The target is 4-hydroxy-tetrahydrodipicolinate synthase from Pseudomonadota.

Target sequence: MTSFSGIWVPLVTPFHGGAVDFPSLQQLTRRIVDAGVAGLVVCGSTGEAAALSGEEQLAVLDTVLRAAPNCPVVMGLAGNNTTSMLHRLQEIQQRPVRGLLVPPPYYVRPSQAGLLDYYRTLADASAVPLIVYNIPYRTGVNIEPVRLARHVQADELQAAPRRRGAAQQ

Starting minibinder sequence: MLLFVREFTFKGIRVQVIRGDDGEVALIAFLDPLSDKLEKFVEQLEELQEVLKDPKVSPDAYEDR

A model of the two together, with the target as the first chain:
Amino acid sequence: MTSFSGIWVPLVTPFHGGAVDFPSLQQLTRRIVDAGVAGLVVCGSTGEAAALSGEEQLAVLDTVLRAAPNCPVVMGLAGNNTTSMLHRLQEIQQRPVRGLLVPPPYYVRPSQAGLLDYYRTLADASAVPLIVYNIPYRTGVNIEPVRLARHVQADELQAAPRRRGAAQQ
Amino acid sequence: MLLFVREFTFKGIRVQVIRGDDGEVALIAFLDPLSDKLEKFVEQLEELQEVLKDPKVSPDAYEDR
Repeated sequence: MTSFSGIWVPLVTPFHGGAVDFPSLQQLTRRIVDAGVAGLVVCGSTGEAAALSGEEQLAVLDTVLRAAPNCPVVMGLAGNNTTSMLHRLQEIQQRPVRGLLVPPPYYVRPSQAGLLDYYRTLADASAVPLIVYNIPYRTGVNIEPVRLARHVQADELQAAPRRRGAAQQ
Repeated sequence: MLLFVREFTFKGIRVQVIRGDDGEVALIAFLDPLSDKLEKFVEQLEELQEVLKDPKVSPDAYEDR
């Protein structure tokens, strides 16, 4: 069973002169880990998916993993093309990530059935759990009073699979 | 499955609460790249971790007052 309990920090990808600032990324990573967090999120925003090539995203991931070999890492996987995302998923899961953070596909408006198929396809291909991440920027924080924890699109996707197999396999 | 439950703010840090089907609670604490100094963010993270060590405080029901 994979646990995500505790405080997780999305790392911001630093840039210098238009390029990823890998030394600053390393320093940021070490400092946050030294604070005793449960884990890190790498490339967790859709802005990073738009700003970084797949190669750059893997280089960022590798830098963080080297700087924090004992800290759990969740990698962001964002996009709107299932075939290319399956390719990137395979590259990412060759690294020791704890899970994938998957927002809805950007630039498209899939039906609810399409969203379910999207997440199901990714989950079927993934060896690690998926975190379905849709709610804060789509619905605003106040869809909660805490008893109404769903927004229109996310409600229909609440059961998105976390990994292969129903029960613990 | 992990689902967004709610969001709160702790001393200027935006924190999202994510809850799993088996009762696990994850908190996502955001560093603001436009305004935050790393050392202040870390200090506030350490304070939040201390607050959450109290077994009477529930991470998924915490409200910063």

Nothing here was measured: all structures and effects on binding are computed predictions.

The first mutant, V42E, is predicted to be very harmful. Val42 lies on the binder's helix against the target's Arg31, and with glutamate there the model finds no reliable binding mode. Although glutamate could pair with arginine, the site probably favors nonpolar contact with the arginine's carbon chain. The starting sequence remains the working design.

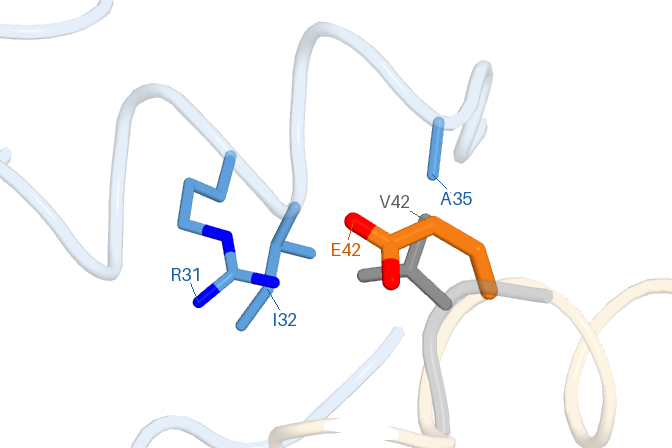
V42E beside target Arg31, Ile32 and Ala35, with the old side chain gray, the new one orange and target residues blue. Throughout, dashed lines are the polar contacts of just the one model drawn; a bond that most other predictions lack is treated as absent in the text.

L38Q/E46P is also predicted to be very harmful, leaving the binder's placement uncertain. On the binder's helix, Leu38 rests against target Leu28 and Arg31, while Glu46 only grazes Ala35. Glutamine makes a hydrophobic contact polar, and proline tends to break helices, so either edit could be responsible.

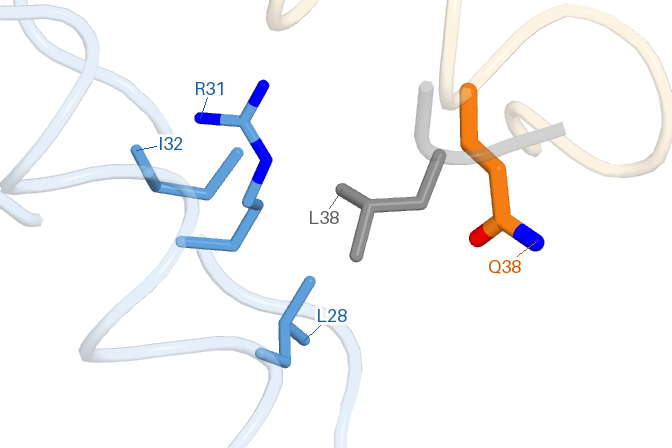
L38Q, laid onto the earlier pose, near target Leu28, Arg31 and Ile32.

For E7R/L45Y the prediction is again very harmful, with no dependable complex. Binder Glu7, on the first strand, has no lasting target contact, but Leu45 on the helix nestles among target Ile7, Val9 and Val37. A bulky, hydroxyl-bearing ring may fit that aliphatic patch poorly, though the charge reversal could also contribute.

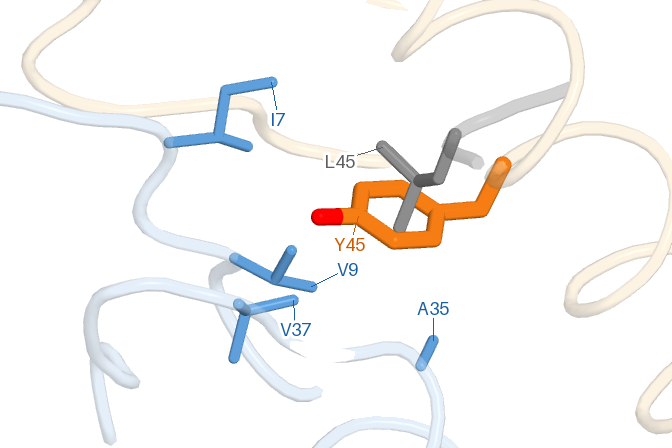
L45Y near target Ile7, Val9 and Val37.

E24W/Q49I is predicted to be harmless but brings no gain, so it is set aside. On the binder's third strand, tryptophan replaces Glu24's hydrogen bond to the target's Phe4 backbone with packing along Ser3 to Ser5. On the helix, isoleucine trades Gln49's bond to the target's Ala35 backbone for contact with Ile7, Gly36 and Val37. The binder shifts and loses some packing elsewhere, so gains and losses may cancel.

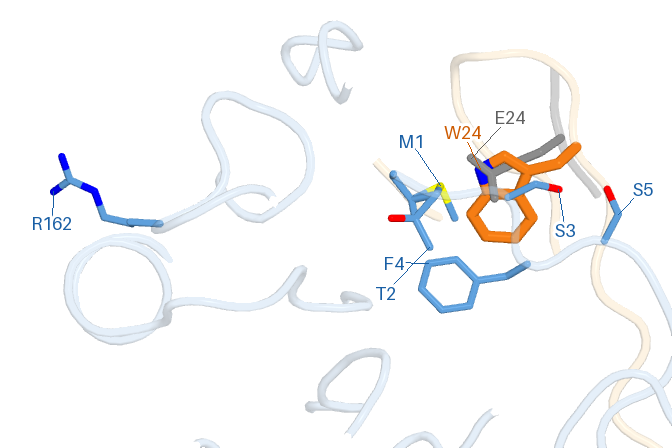
E24W beside target Ser3, Phe4 and Ser5.

Another mutant on the third strand, E24Q/V25T, is predicted to be harmless and is not kept. Binder Gln24 only brushes target Ser3 to Ser5, while Thr25 preserves valine's backbone hydrogen bond to target Gly6. Such strand pairing uses main-chain atoms, which may explain the tolerance at position 25.

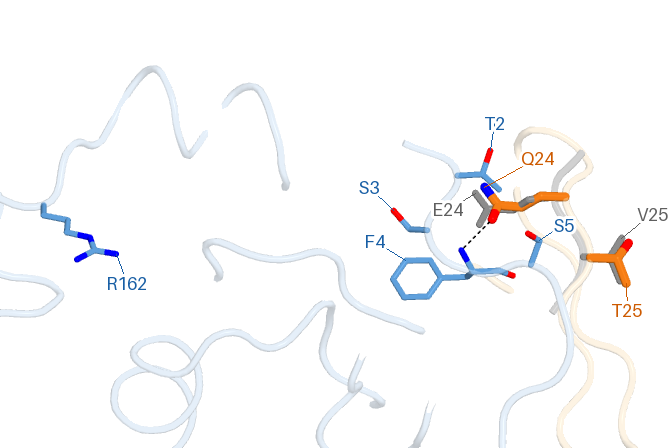
E24Q/V25T near target Ser3, Phe4 and Ser5.

L3P is likewise predicted to be harmless and is left behind. Leu3, on the binder's first strand, has no persistent target contact, whereas proline reaches target Leu148 in a shifted pose. This may offset the packing that binder Leu2 and Phe4 lose.

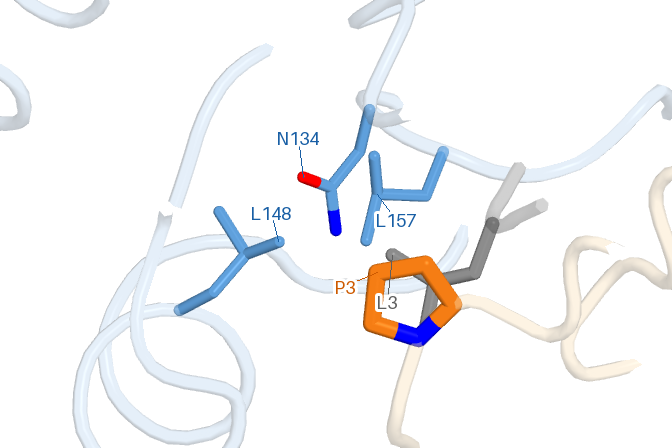
L3P near target Asn134, Leu148 and Leu157, with the old binder laid onto the new pose.

The prediction for R6M is harmful. Neither side chain at this first-strand position holds a target contact, so the effect is presumably indirect. The binder moves, its Glu24 meets target Ser5, and its Gln16 stops packing against target Tyr133.

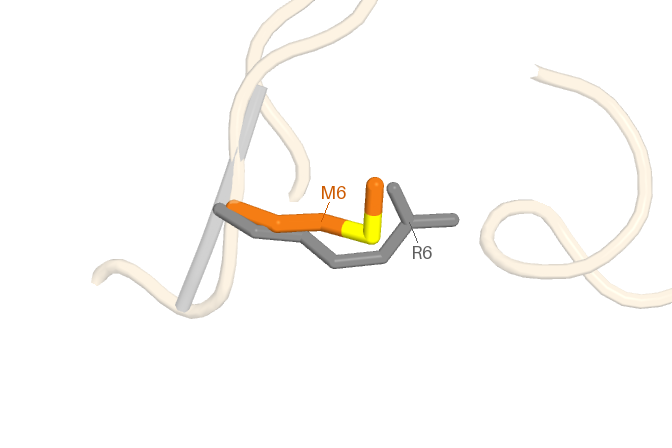
R6M, with the old binder laid onto the new pose and no target residue close enough to draw.

F30L/L48M is predicted to be very harmful, and no convincing pose emerges. Phe30 on the binder's third strand covers target Pro10, and Leu48 on the helix meets target Ile7. Both replacements are hydrophobic, so shape may be what matters, although neither edit is tested alone.

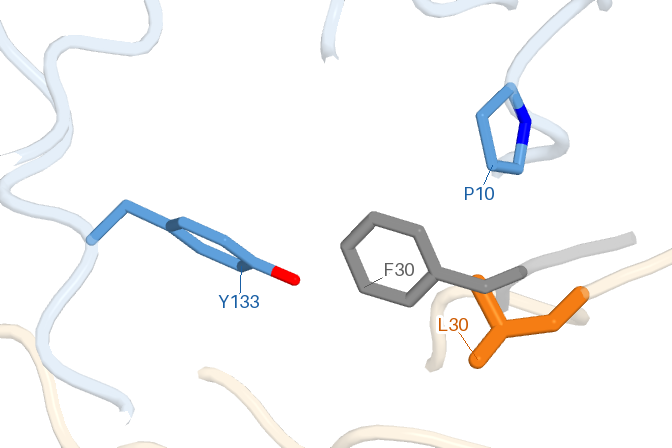
F30L near target Pro10 and Tyr133.

V42I/E46K is predicted to be helpful and becomes the working design. On the binder's helix, Ile42 retains valine's contact with target Arg31 and extends to Ile32, while Lys46 settles against Ala35, which glutamate only skimmed. As the pose adjusts, binder Glu24 gains a hydrogen bond to target Ser3, and Gln49 one to the Gly36 backbone. Fuller packing against the target's helix is a plausible cause, but the credit belongs to the pair.

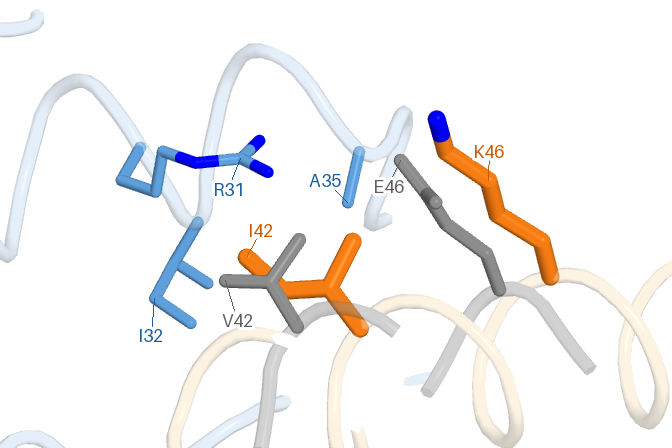
V42I/E46K beside target Arg31, Ile32 and Ala35.

With V5L/G20D, the predicted effect is harmful. Binder position 5, on the first strand, stays clear of the target. On the second strand, Asp20 makes a glancing contact with target Phe4 that glycine lacked, and Glu24 loses its bond to target Ser3. A charge near the aromatic ring, or the loss of glycine's flexibility, may be unfavorable.

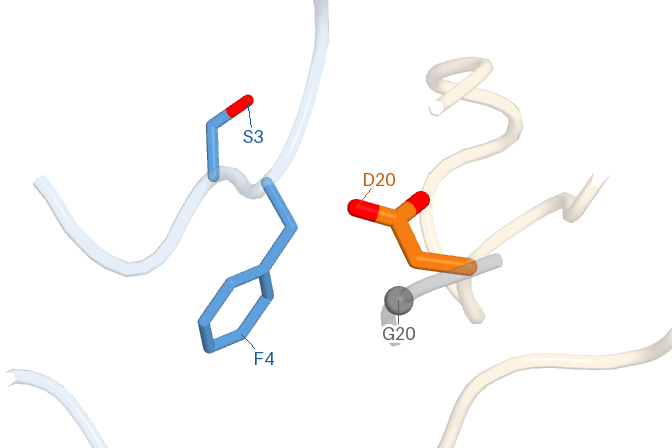
G20D near target Ser3 and Phe4.

L45F is predicted to be very harmful on its own. Leucine on the binder's helix fits against target Ile7, Val9 and Val37, but phenylalanine leaves no trustworthy pose. Because this ring lacks tyrosine's hydroxyl, size or shape seems a likelier problem than polarity.

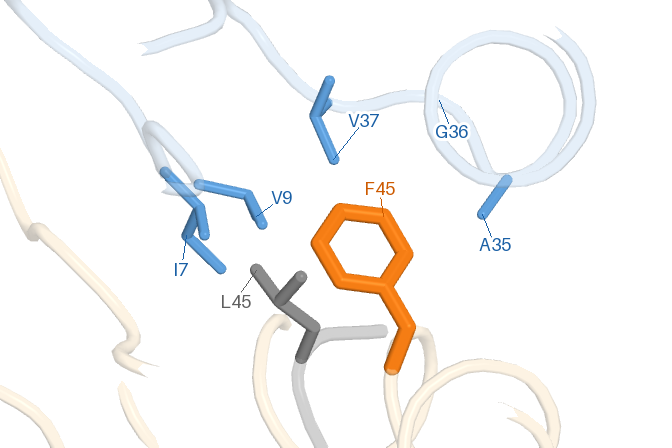
L45F near target Ile7, Val9 and Val37.

F4S/E24S is predicted to be harmless, and the working design stands. The binder's first strand loses the contact of its Phe4 with target Pro136, and Ser24 merely rests on target Ser5, where glutamate hydrogen-bonded to Ser3 and Ser5. A new contact between binder Pro33 and target Val12 may partly compensate.

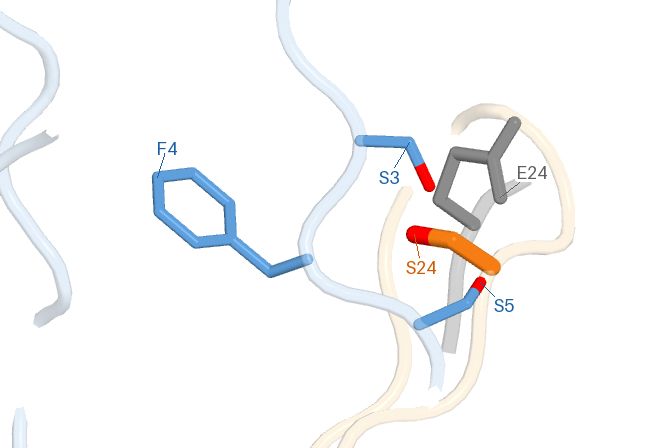
E24S beside target Ser3, Phe4 and Ser5.

By itself, E24L is predicted to be harmful. Binder Leu24 touches target Ser5 but cannot reproduce glutamate's hydrogen bonds to Ser3 and Ser5. Leucine may suit this polar loop poorly, yet the tolerated tryptophan and serine mutants suggest that those bonds are not always needed.

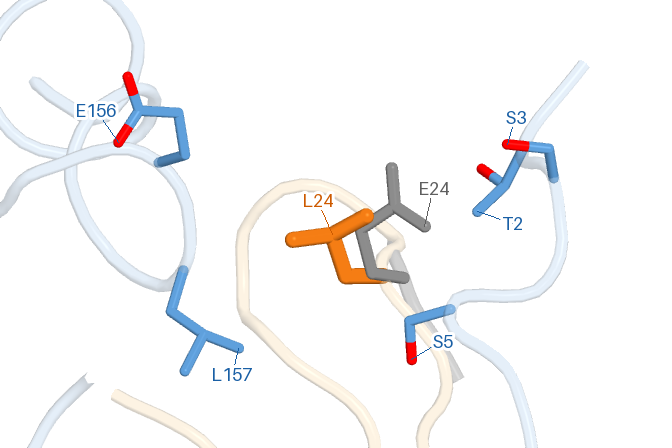
E24L near target Ser3 and Ser5, with the old binder laid onto the new pose.

V25P is predicted to be harmless and is not adopted. The third strand's backbone bond to target Gly6 survives, presumably through the carbonyl, since proline has no amide hydrogen to donate. Binder Glu24 loses its bond to target Ser3 at no evident cost.

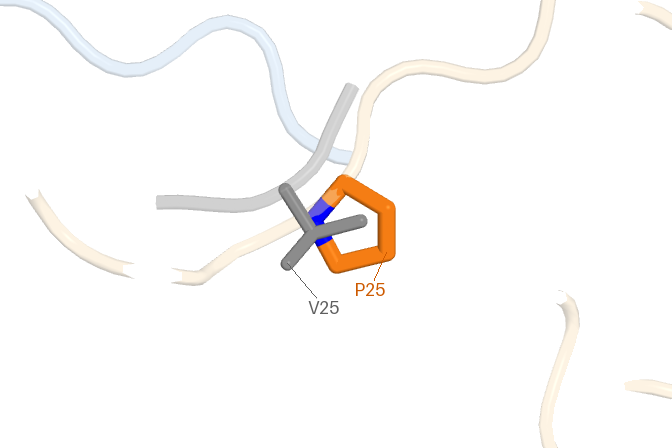
V25P, with no target residue close enough to draw.

The mutant V5I/L34F is predicted to be helpful and takes over as the working design. Binder Ile5, like valine, stays off the target. In the loop before the binder's helix, Phe34 reaches target Leu28 and Arg31, which leucine did not, while binder Leu38 lets go of them. Binder Pro33 also meets target Leu28, and Ile18 meets target Phe4 and Ile131. The added hydrophobic coverage offers an explanation, though the edits are not separated.

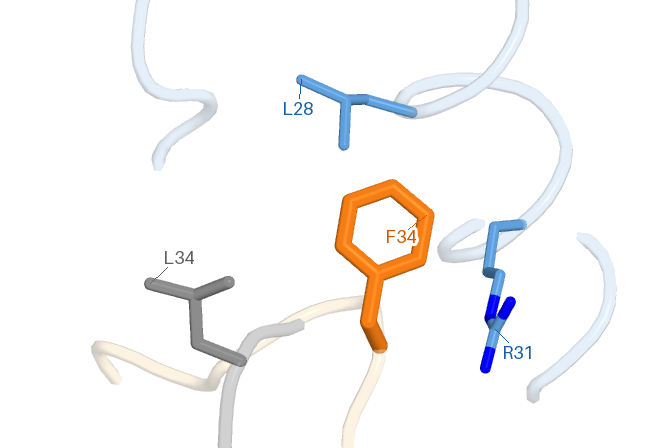
L34F beside target Leu28 and Arg31, with the old binder laid onto the new pose.

D21N, too, is predicted to be helpful and joins the working design. It removes a negative charge from the binder's second strand, but neither residue holds a target contact. In the adjusted pose, binder Glu24 leaves its bond to target Ser5 to pack on Phe4 and bond to that residue's backbone. The contacts do not clearly explain the gain.

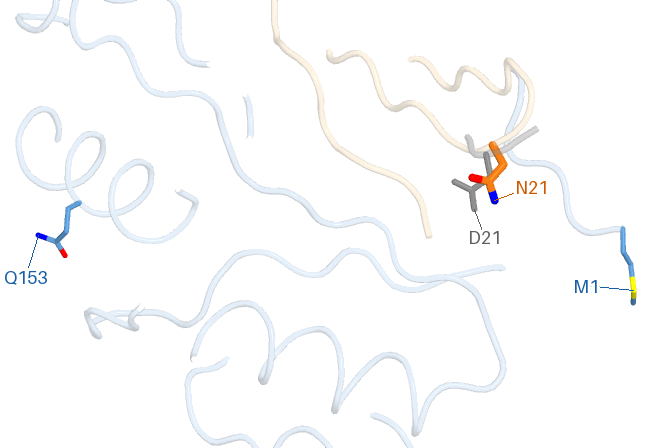
D21N near target Met1 and Gln153.

F34G/K46R is predicted to be harmful. Glycine removes the binder loop's Phe34 contact with target Leu28, while Arg46 on the helix keeps lysine's bond to the target's Gly36 backbone and adds contact with Ile7. The shifted binder loses the backbone pairing of its Leu2 with target Leu130 and Val132, and its Arg14 approaches the like-charged target Arg138. Any of these losses or strains could outweigh the added contact.

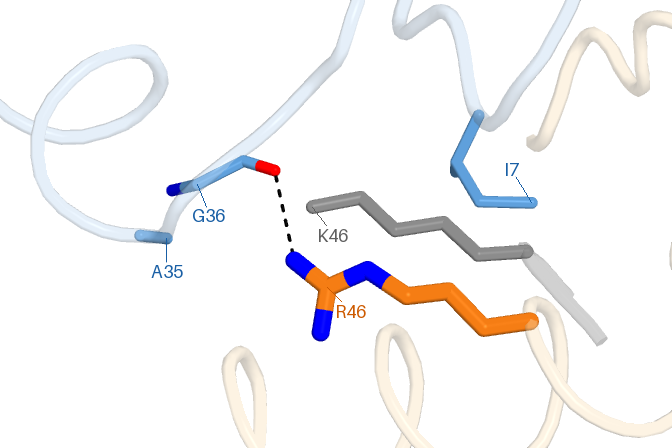
K46R near target Ile7, Ala35 and Gly36.

For E24N/L45F, the predicted outcome is harmful. The shorter Asn24 touches only target Ser5, giving up glutamate's contacts with Ser3 and Phe4, and binder Phe4 parts from target Ile135. Binder Phe45 here contacts target Ile7 as leucine did, so the ring can be accommodated, although either edit may account for the decline.

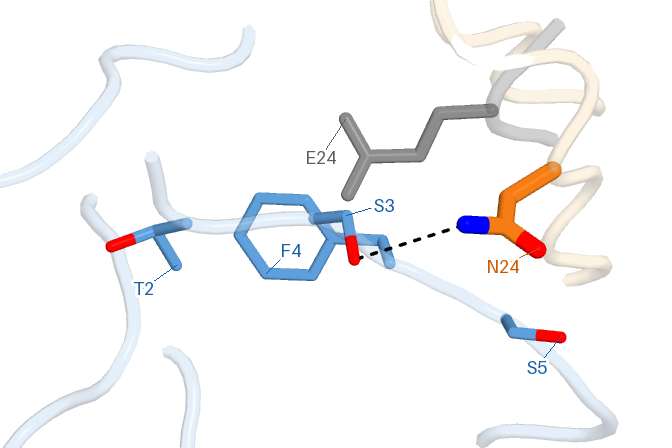
E24N near target Ser3, Phe4 and Ser5.

The best design overall carries V5I/D21N/L34F/V42I/E46K. It is predicted to be a large improvement on the start, with a confidently modelled interface.

Final sequence: MLLFIREFTFKGIRVQVIRGNDGEVALIAFLDPFSDKLEKFIEQLKELQEVLKDPKVSPDAYEDR

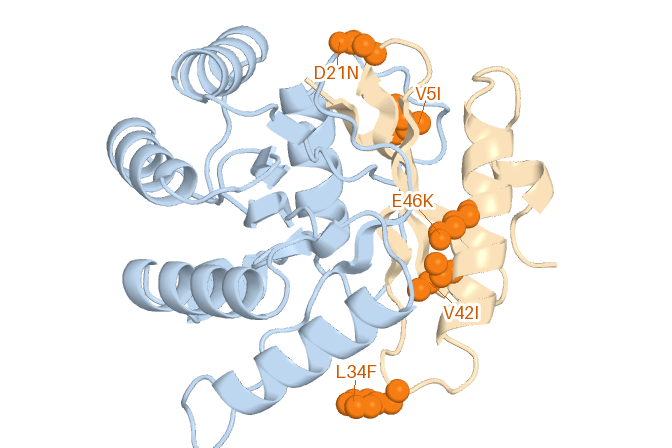
The final complex, with the target pale blue, the binder pale orange and side chains that differ from the start as orange spheres.

The predictions favor a binder that pairs its strands with the target's backbone: Val25, Leu27 and Ala29 with target Gly6 and Trp8, and Leu2 and Phe4 with target Leu130 and Val132. Hydrophobic side chains surround this pairing, with binder Ile28 and Phe30 over target Pro10, Leu2 and Ile18 on Ile131, and Leu27 and Leu45 on Ile7. Polar Gln16 bonds to target Tyr133.

Against the target's helix from Leu28 to Ala35, the favored binder residues are an aromatic at 34 and aliphatics at 38 and 42, with Lys46 reaching the target's Gly36 backbone. Glutamate suits binder position 24, although several replacements are tolerated alongside other edits. The predictions argue against glutamate at 42, aromatic rings at 45 and leucine at 24, and, less certainly because the edits came in pairs, against glutamine at 38, proline at 46 and removing the rings at 30 and 34. Positions without target contact deserve care too: they favor arginine over methionine at 6 and asparagine over aspartate at 21.